The target was the RNase III domain of ribonuclease 3 from Francisella philomiragia subsp. philomiragia, an enzyme of a family that cuts double-stranded RNA. The site was a mostly helical surface with hydrophobic side chains and a cluster of lysines, and the binder was a nanobody.

Target sequence: YSRLYKILGYSFKNYTLLVRALTHRSKTKKNYERLEFLGDSILGFVIAEVLYMEFPDLAEGKLSQIRSKLVKGVTLANLALNFKLDEYIILGASEQGGHKREKILEDVFEAIIGAIYLDSD

Starting nanobody: EVQLVESGGGLVQPGGSLRLSCAASGRTFSINAMGWFRQAPGQEREFVALILWGEGDTDYSDSAKGRFTISRDNAKNTVYLQMNSLKPEDTGVYFCAALPIIHPSEFYWGQGTQVTVSS

A model of the two together, with the target as the first chain:
Amino acid sequence: YSRLYKILGYSFKNYTLLVRALTHRSKTKKNYERLEFLGDSILGFVIAEVLYMEFPDLAEGKLSQIRSKLVKGVTLANLALNFKLDEYIILGASEQGGHKREKILEDVFEAIIGAIYLDSD
Amino acid sequence: EVQLVESGGGLVQPGGSLRLSCAASGRTFSINAMGWFRQAPGQEREFVALILWGEGDTDYSDSAKGRFTISRDNAKNTVYLQMNSLKPEDTGVYFCAALPIIHPSEFYWGQGTQVTVSS
Repeated sequence: YSRLYKILGYSFKNYTLLVRALTHRSKTKKNYERLEFLGDSILGFVIAEVLYMEFPDLAEGKLSQIRSKLVKGVTLANLALNFKLDEYIILGASEQGGHKREKILEDVFEAIIGAIYLDSD
Repeated sequence: EVQLVESGGGLVQPGGSLRLSCAASGRTFSINAMGWFRQAPGQEREFVALILWGEGDTDYSDSAKGRFTISRDNAKNTVYLQMNSLKPEDTGVYFCAALPIIHPSEFYWGQGTQVTVSS
């Protein structure tokens, strides 16, 4: 995973967290879904915090519009492709060929955020 | 880490135009959005324009809308601000900024480029 660590800008201490974040439920019970749940909340919070701090002259309505654009599913899926996460996604037999599905890419990206949070704290 | 270098500032008469450039280097694939802010002497920094790296959605301050256009060249990792119909109140230091997605608390800033609009 050394190439992926360079792409992410983070090197995992707990390798199992990374593998779990990359694993679809079609493969195993220990998959990305719980990490995705956590990662969704972390992403929303950190983006809101950054917008609050760095855009002090913008009203809440504008801040909400910008945050919504930054975290929408197609945006996250495109970022996941930029990180080449599709090359690392682990699918079960029933989901083979789905490495570039928008929903899976979005979910894996959020799961990676959750995994980094747990591993870095 | 991302490094930002602005260029294209200068002195221009009211009603004139300038094109600012911001070249990004380093971990540029991690950037979610880039934008422009400005600060006049004795004033707080203000938002000018933003472009999202994924779909290319844009957003503008009220003062910039209709006069300024933000655009990007992904192959060059560069963002542009085309400023038309410049007014003396547009005078200030223009900062390029980048928001990474993995570590969003690490908001990156350029050094700034001076824009002076004087009669």

Numbering runs sequentially along each chain rather than by an antibody scheme. All structures and binding outcomes here were computed by a prediction model, not measured.

## Trial 1: F29L+N32M+F107Y

In the starting nanobody, F29 lay against target I7 and F83. N32 touched target L70 and L79 and hydrogen-bonded to the L70 backbone, while F107 covered target V50, E54 and F55. Predicted binding deteriorated sharply, and the model could not place the binder reliably. Losing the N32 hydrogen bond may have contributed, but no mutation could be singled out.

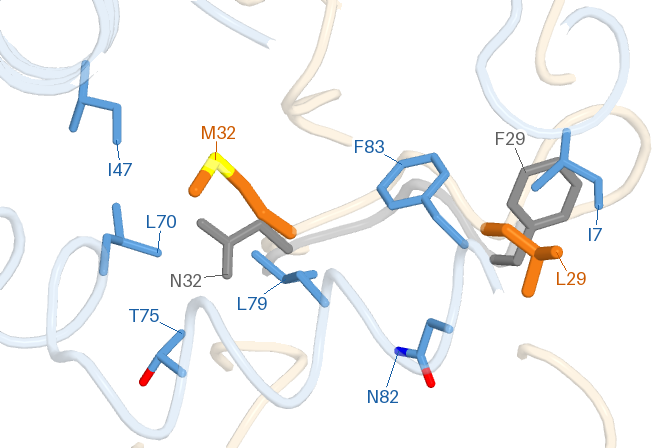
F29L and N32M near target I7, L70, L79 and F83, with old side chains gray, new ones orange and target residues blue. Each close-up shows one of several predicted models, with close polar atoms joined by dashes; the text goes by what most predictions agree on, which may be fewer bonds.

## Trial 2: E55R+T58D+D59Y

In CDR2, E55 formed a salt bridge with target K72, and D59 with target K62 and K69. The T58 backbone hydrogen-bonded to that same K69. The change was predicted to hurt binding badly. R55 put a positive charge beside target K72, and Y59 rested on target I66 and K69 without salt bridges. The backbone hydrogen bonds from binder positions 58 and 60 disappeared. The lysines probably needed their acidic partners.

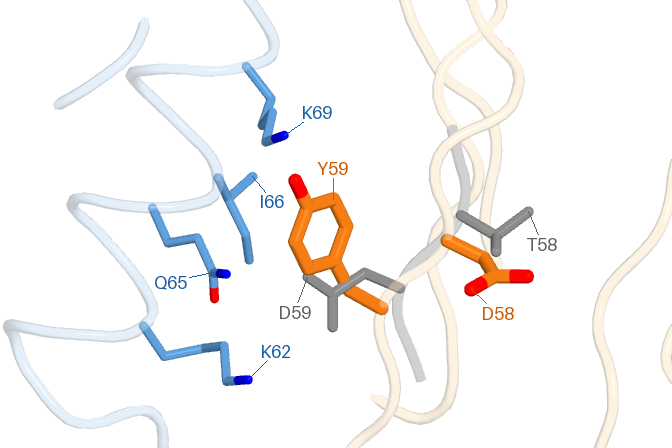
D59Y and T58D near target K62, I66 and K69.

## Trial 3: S30G+L52P+D59R

Binder S30 touched target F83, L52 lay against target K69 and L70, and D59 paired with target K62 and K69. From what the model said, these mutations likely diminished binding greatly. No dependable complex emerged. Arginine could have repelled the lysines, and proline could have distorted CDR2.

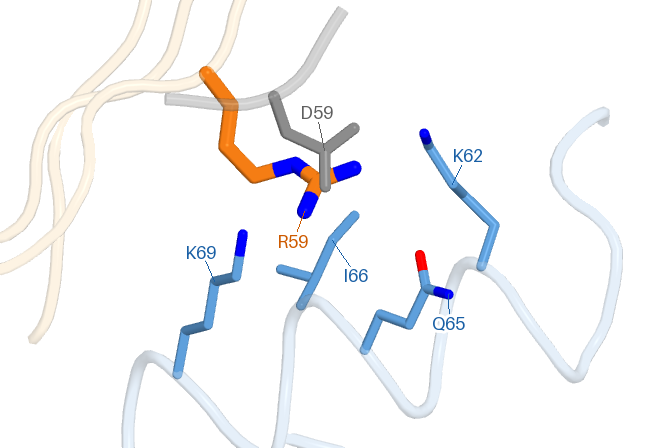
D59R near target K62, I66 and K69.

## Trial 4: F29Y

The ring of binder F29 sat against target I7 and F83. No effect on affinity was expected from the mutation, so it was not kept. Tyrosine retained both contacts and added a hydrogen bond to the target I7 backbone, which perhaps only repaid the cost of taking its hydroxyl out of water.

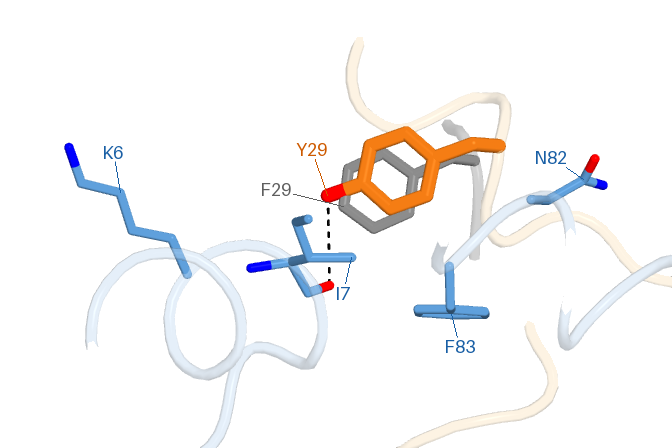
F29Y near target I7 and F83.

## Trial 5: N32S+S105Y

Binder N32 hydrogen-bonded to the target L70 backbone, and S105 grazed target V50. Predicted binding held steady, and the starting design stayed. S32 lost the hydrogen bond, while Y105 reached target V46 as binder P104 left it. Either the changes offset each other or the bond mattered little.

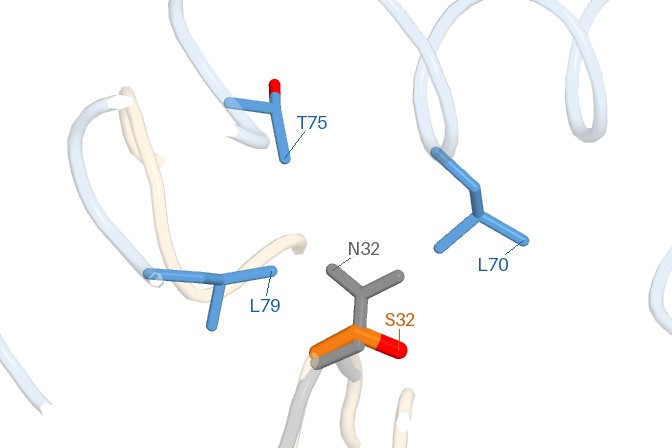
N32S near target L70, T75 and L79.

## Trial 6: G54F+S105A+F107M

Binder G54 and S105 only brushed target N78 and V50, respectively, while F107 covered target V50, E54 and F55. The change helped predicted binding, and all three mutations were carried forward. The binder's new F54 spread over target N78, L79 and N82, A105 made light contacts, and M107 kept the old ring's partners. CDR1 also gained hydrogen bonds to target K6 and N82. Better hydrophobic fit was a plausible cause, though no mutation was isolated.

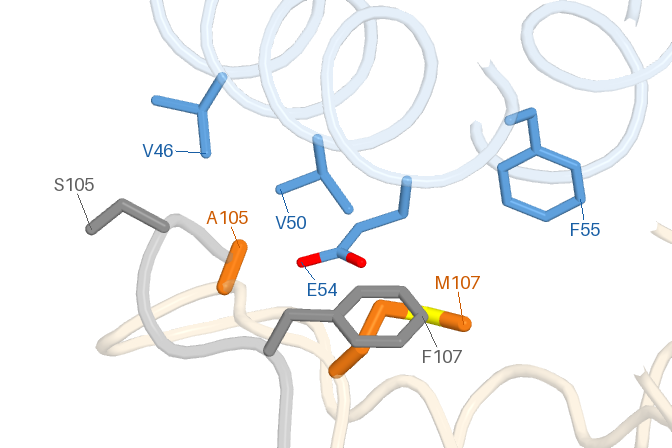
F107M and S105A near target V46, V50, E54 and F55.

## Trial 7: E55A+M107N

In the best design so far, binder E55 touched target V74, and M107 lay over target V50, E54 and F55. According to the model, the pair likely weakened binding greatly. A55 only skimmed target T75, N107 made faint contacts, and binder R45 lost a salt bridge to target E54. Both shorter side chains probably left surface uncovered, and removing an acid near the lysines may have added to the cost.

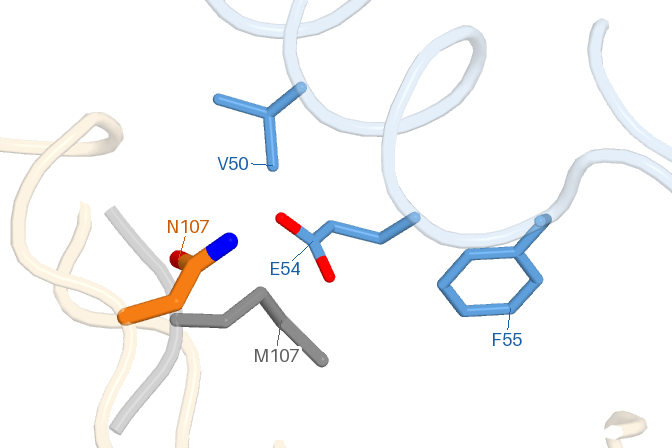
M107N near target V50, E54 and F55.

## Trial 8: L52R+F54V

Binder L52 rested on target K69 and L70, and binder F54 on target N78, L79 and N82. The predicted effect on affinity was detrimental. R52 hydrogen-bonded to target T75 and the K69 backbone but brought its charge close to K72, while V54 reached only target N78. Repulsion may have outweighed the new bonds.

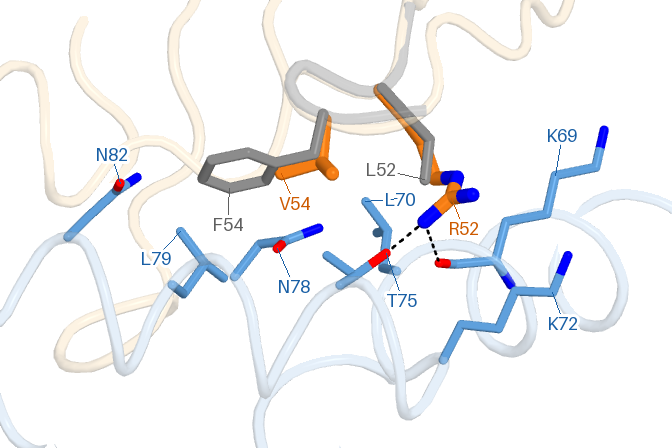
L52R and F54V near target K69, K72, T75 and N78.

## Trial 9: I102F

Binder I102, in CDR3, leaned on target F83. Computed binding held steady against the best design so far, and the mutation was set aside. Phenylalanine extended across target L8, F83, F109, I112 and I116, but the salt bridge from binder R45 to target E54 was lost, possibly cancelling a gain.

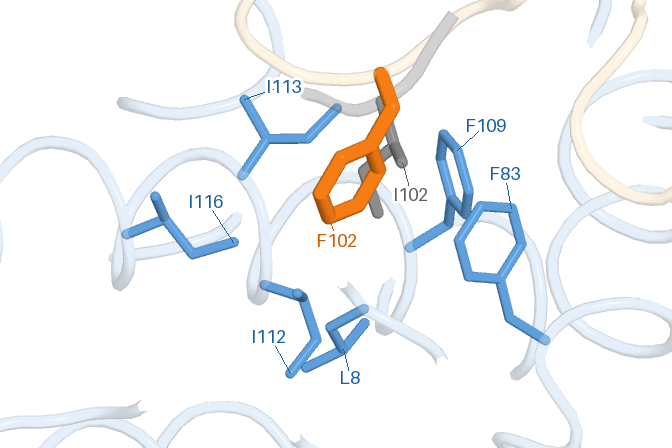
I102F among target L8, F83, F109, I112 and I116.

## Trial 10: I102W

The same isoleucine, against target F83, became tryptophan. This change was neutral for predicted binding and was not kept. W102 touched target L8, F83, I112, I113 and I116 and hydrogen-bonded to the L8 backbone. The patch had room for a large ring, but the contacts did not explain the lack of benefit.

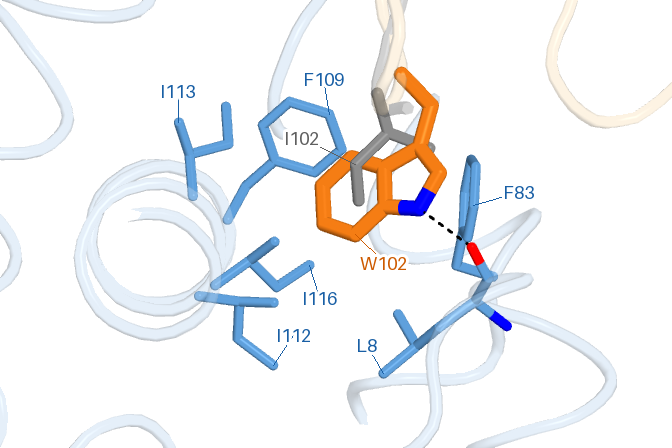
W102 from the I102W mutation among target L8, F83, I112 and I116.

## Trial 11: N32F+A33R

Binder N32 hydrogen-bonded to the target L70 backbone and touched target L79, while A33 just reached target L70. The model suggested that binding likely fell steeply, and it found no convincing arrangement of the two proteins. Since serine had been tolerated at 32, crowding or a buried arginine seemed likelier causes than the missing hydrogen bond alone.

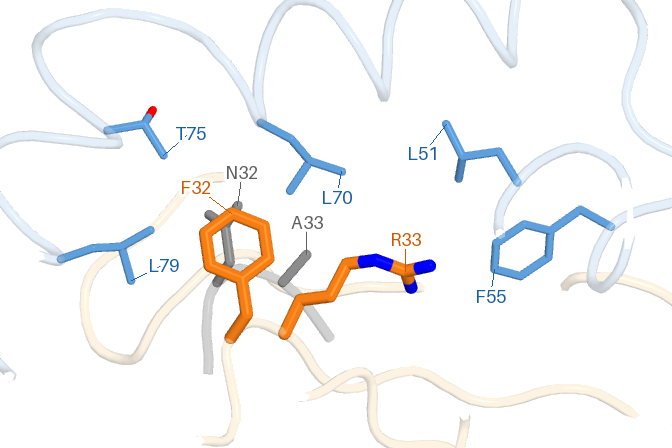
N32F and A33R near target L70, T75 and L79.

## Trial 12: T58D+M107K

Binder T58 now had only slight contact with target K69, and M107 covered target V50, E54 and F55. The expected effect on affinity was unfavorable. D58 gained nothing, and K107 formed a salt bridge with target E54 but gave up target V50 and F55. Together with trial 7, this suggested that hydrophobic coverage mattered more here than charge pairing.

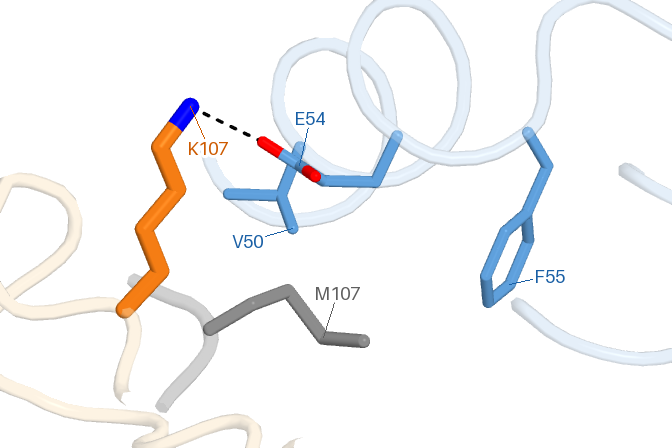
M107K near target V50, E54 and F55.

## Trial 13: L99I

Binder L99 lay against target L70. Modelled binding stayed level with the best design so far, and leucine was retained. I99 touched target F55 instead, binder M107 lost that contact, and neighboring CDR3 residues changed partners. The mutation seemed merely to redistribute hydrophobic contacts.

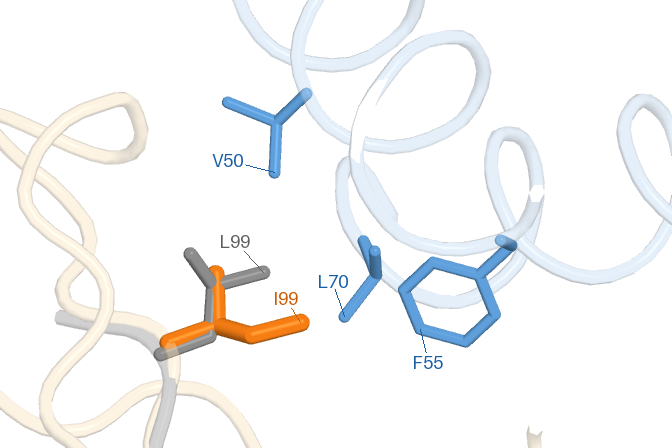
L99I near target V50, F55 and L70.

## Trial 14: F54A+I102L

Binder F54 spanned target N78, L79 and N82, and I102 touched target F83. The change was predicted to be neutral for binding and was not adopted. A54 kept only target N78, while L102 reached target L8, F83, F109 and I113. Either leucine compensated or the ring at 54 contributed little.

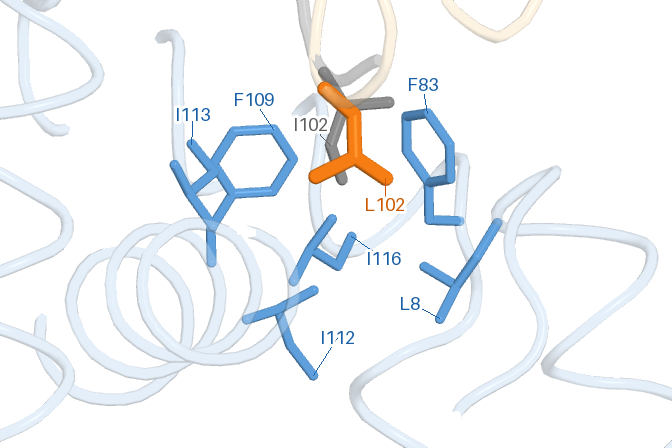
I102L among target L8, F83, F109 and I113.

## Trial 15: L52V+I102F

Binder L52 contacted target K69 and L70, and I102 contacted target F83. From what the model said, the pair likely enhanced binding, and both mutations were carried forward. V52 kept only target K69, while F102 lay among target L8, F83, F109, I112, I113 and I116. Because I102F alone had been neutral, L52V appeared to matter, by itself or in combination. The smaller residue may have let the binder settle more comfortably.

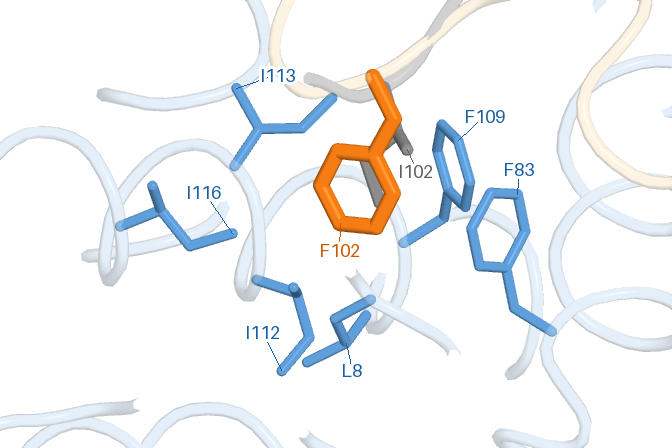
I102F among target L8, F83, F109, I112, I113 and I116.

## Trial 16: P104T

Binder P104 no longer made any consistent contact with the target. The predicted effect on affinity was beneficial, and the mutation was kept. T104 itself only brushed target V46, but binder H103 gained target I113 and I116, and L99 gained target V50. Binder I101 lost target L43 and L79, and R27 lost its bond to target K6. Removing proline's backbone constraint probably let CDR3 rearrange into a better overall fit.

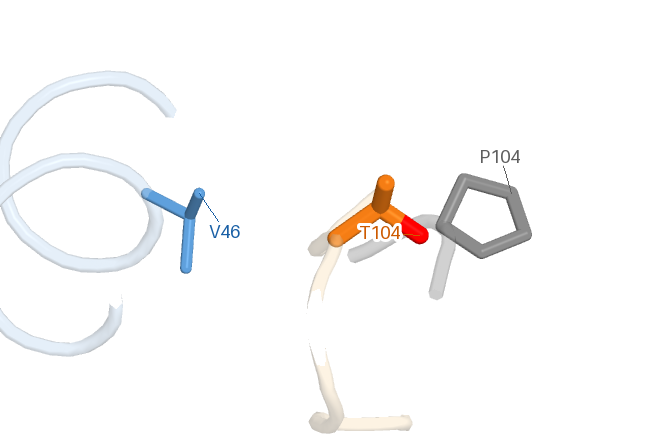
P104T near target V46.

## Trial 17: E106K

Binder E106 was in marginal contact with target V50. Predicted binding held steady, so the best design so far was unchanged. K106 was just as marginal, which probably explained why reversing the charge mattered so little.

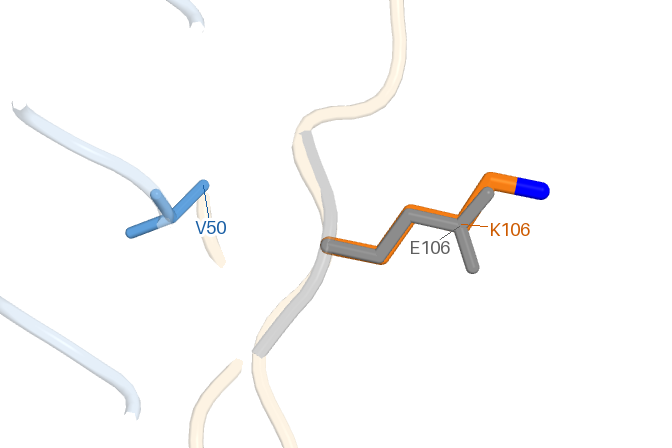
E106K near target V50.

## Trial 18: F54A

Binder F54 covered target T75, N78, L79 and N82. The mutation was neutral for computed binding and was not kept. A54 touched only target N78, while binder V52 and E55 picked up target T75. The ring thus appeared dispensable in this design, perhaps because its neighbors adjusted.

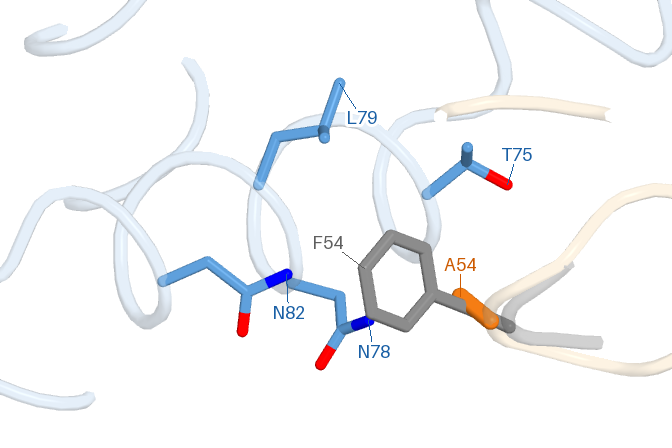
F54A near target T75, N78, L79 and N82.

## The final design and the target's preferences

The best design overall came from trial 16 and carried L52V+G54F+I102F+P104T+S105A+F107M. It had a confidently modelled interface and was predicted to bind far better than the start.

Final nanobody: EVQLVESGGGLVQPGGSLRLSCAASGRTFSINAMGWFRQAPGQEREFVALIVWFEGDTDYSDSAKGRFTISRDNAKNTVYLQMNSLKPEDTGVYFCAALPIFHTAEMYWGQGTQVTVSS

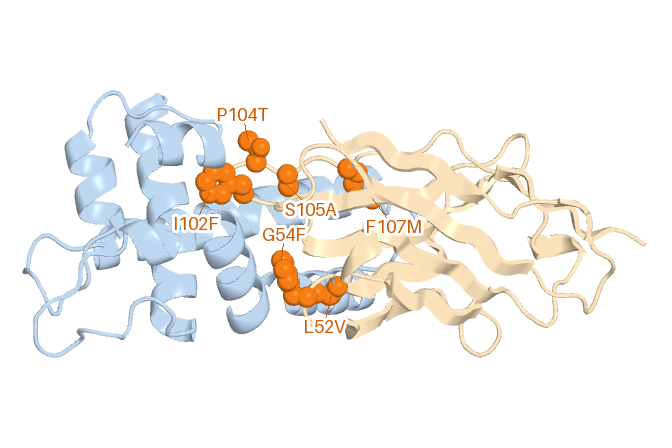
The final complex, with the target pale blue, the binder pale orange and side chains differing from the start as orange spheres.

The predictions favored an acidic CDR2, with binder E55 and D57 facing target K72 and binder D59 facing target K62 and K69. They also favored hydrophobic coverage of target V50 and F55, shared among binder F37, F47, L50, L99 and M107. In CDR1, an aromatic residue at 29 suited target I7 and F83, and a small polar one at 32 suited target L70.

The patch around target L8, F83 and I116 accepted several hydrophobic residues at binder position 102, with phenylalanine giving a predicted gain only alongside valine at 52. Threonine was preferred to proline at 104, while 54 and 106 were permissive. Judging from combined mutations, the features to avoid were arginine at binder positions 52, 55 or 59, bulky residues at 32 and 33, and polar or charged residues at 107.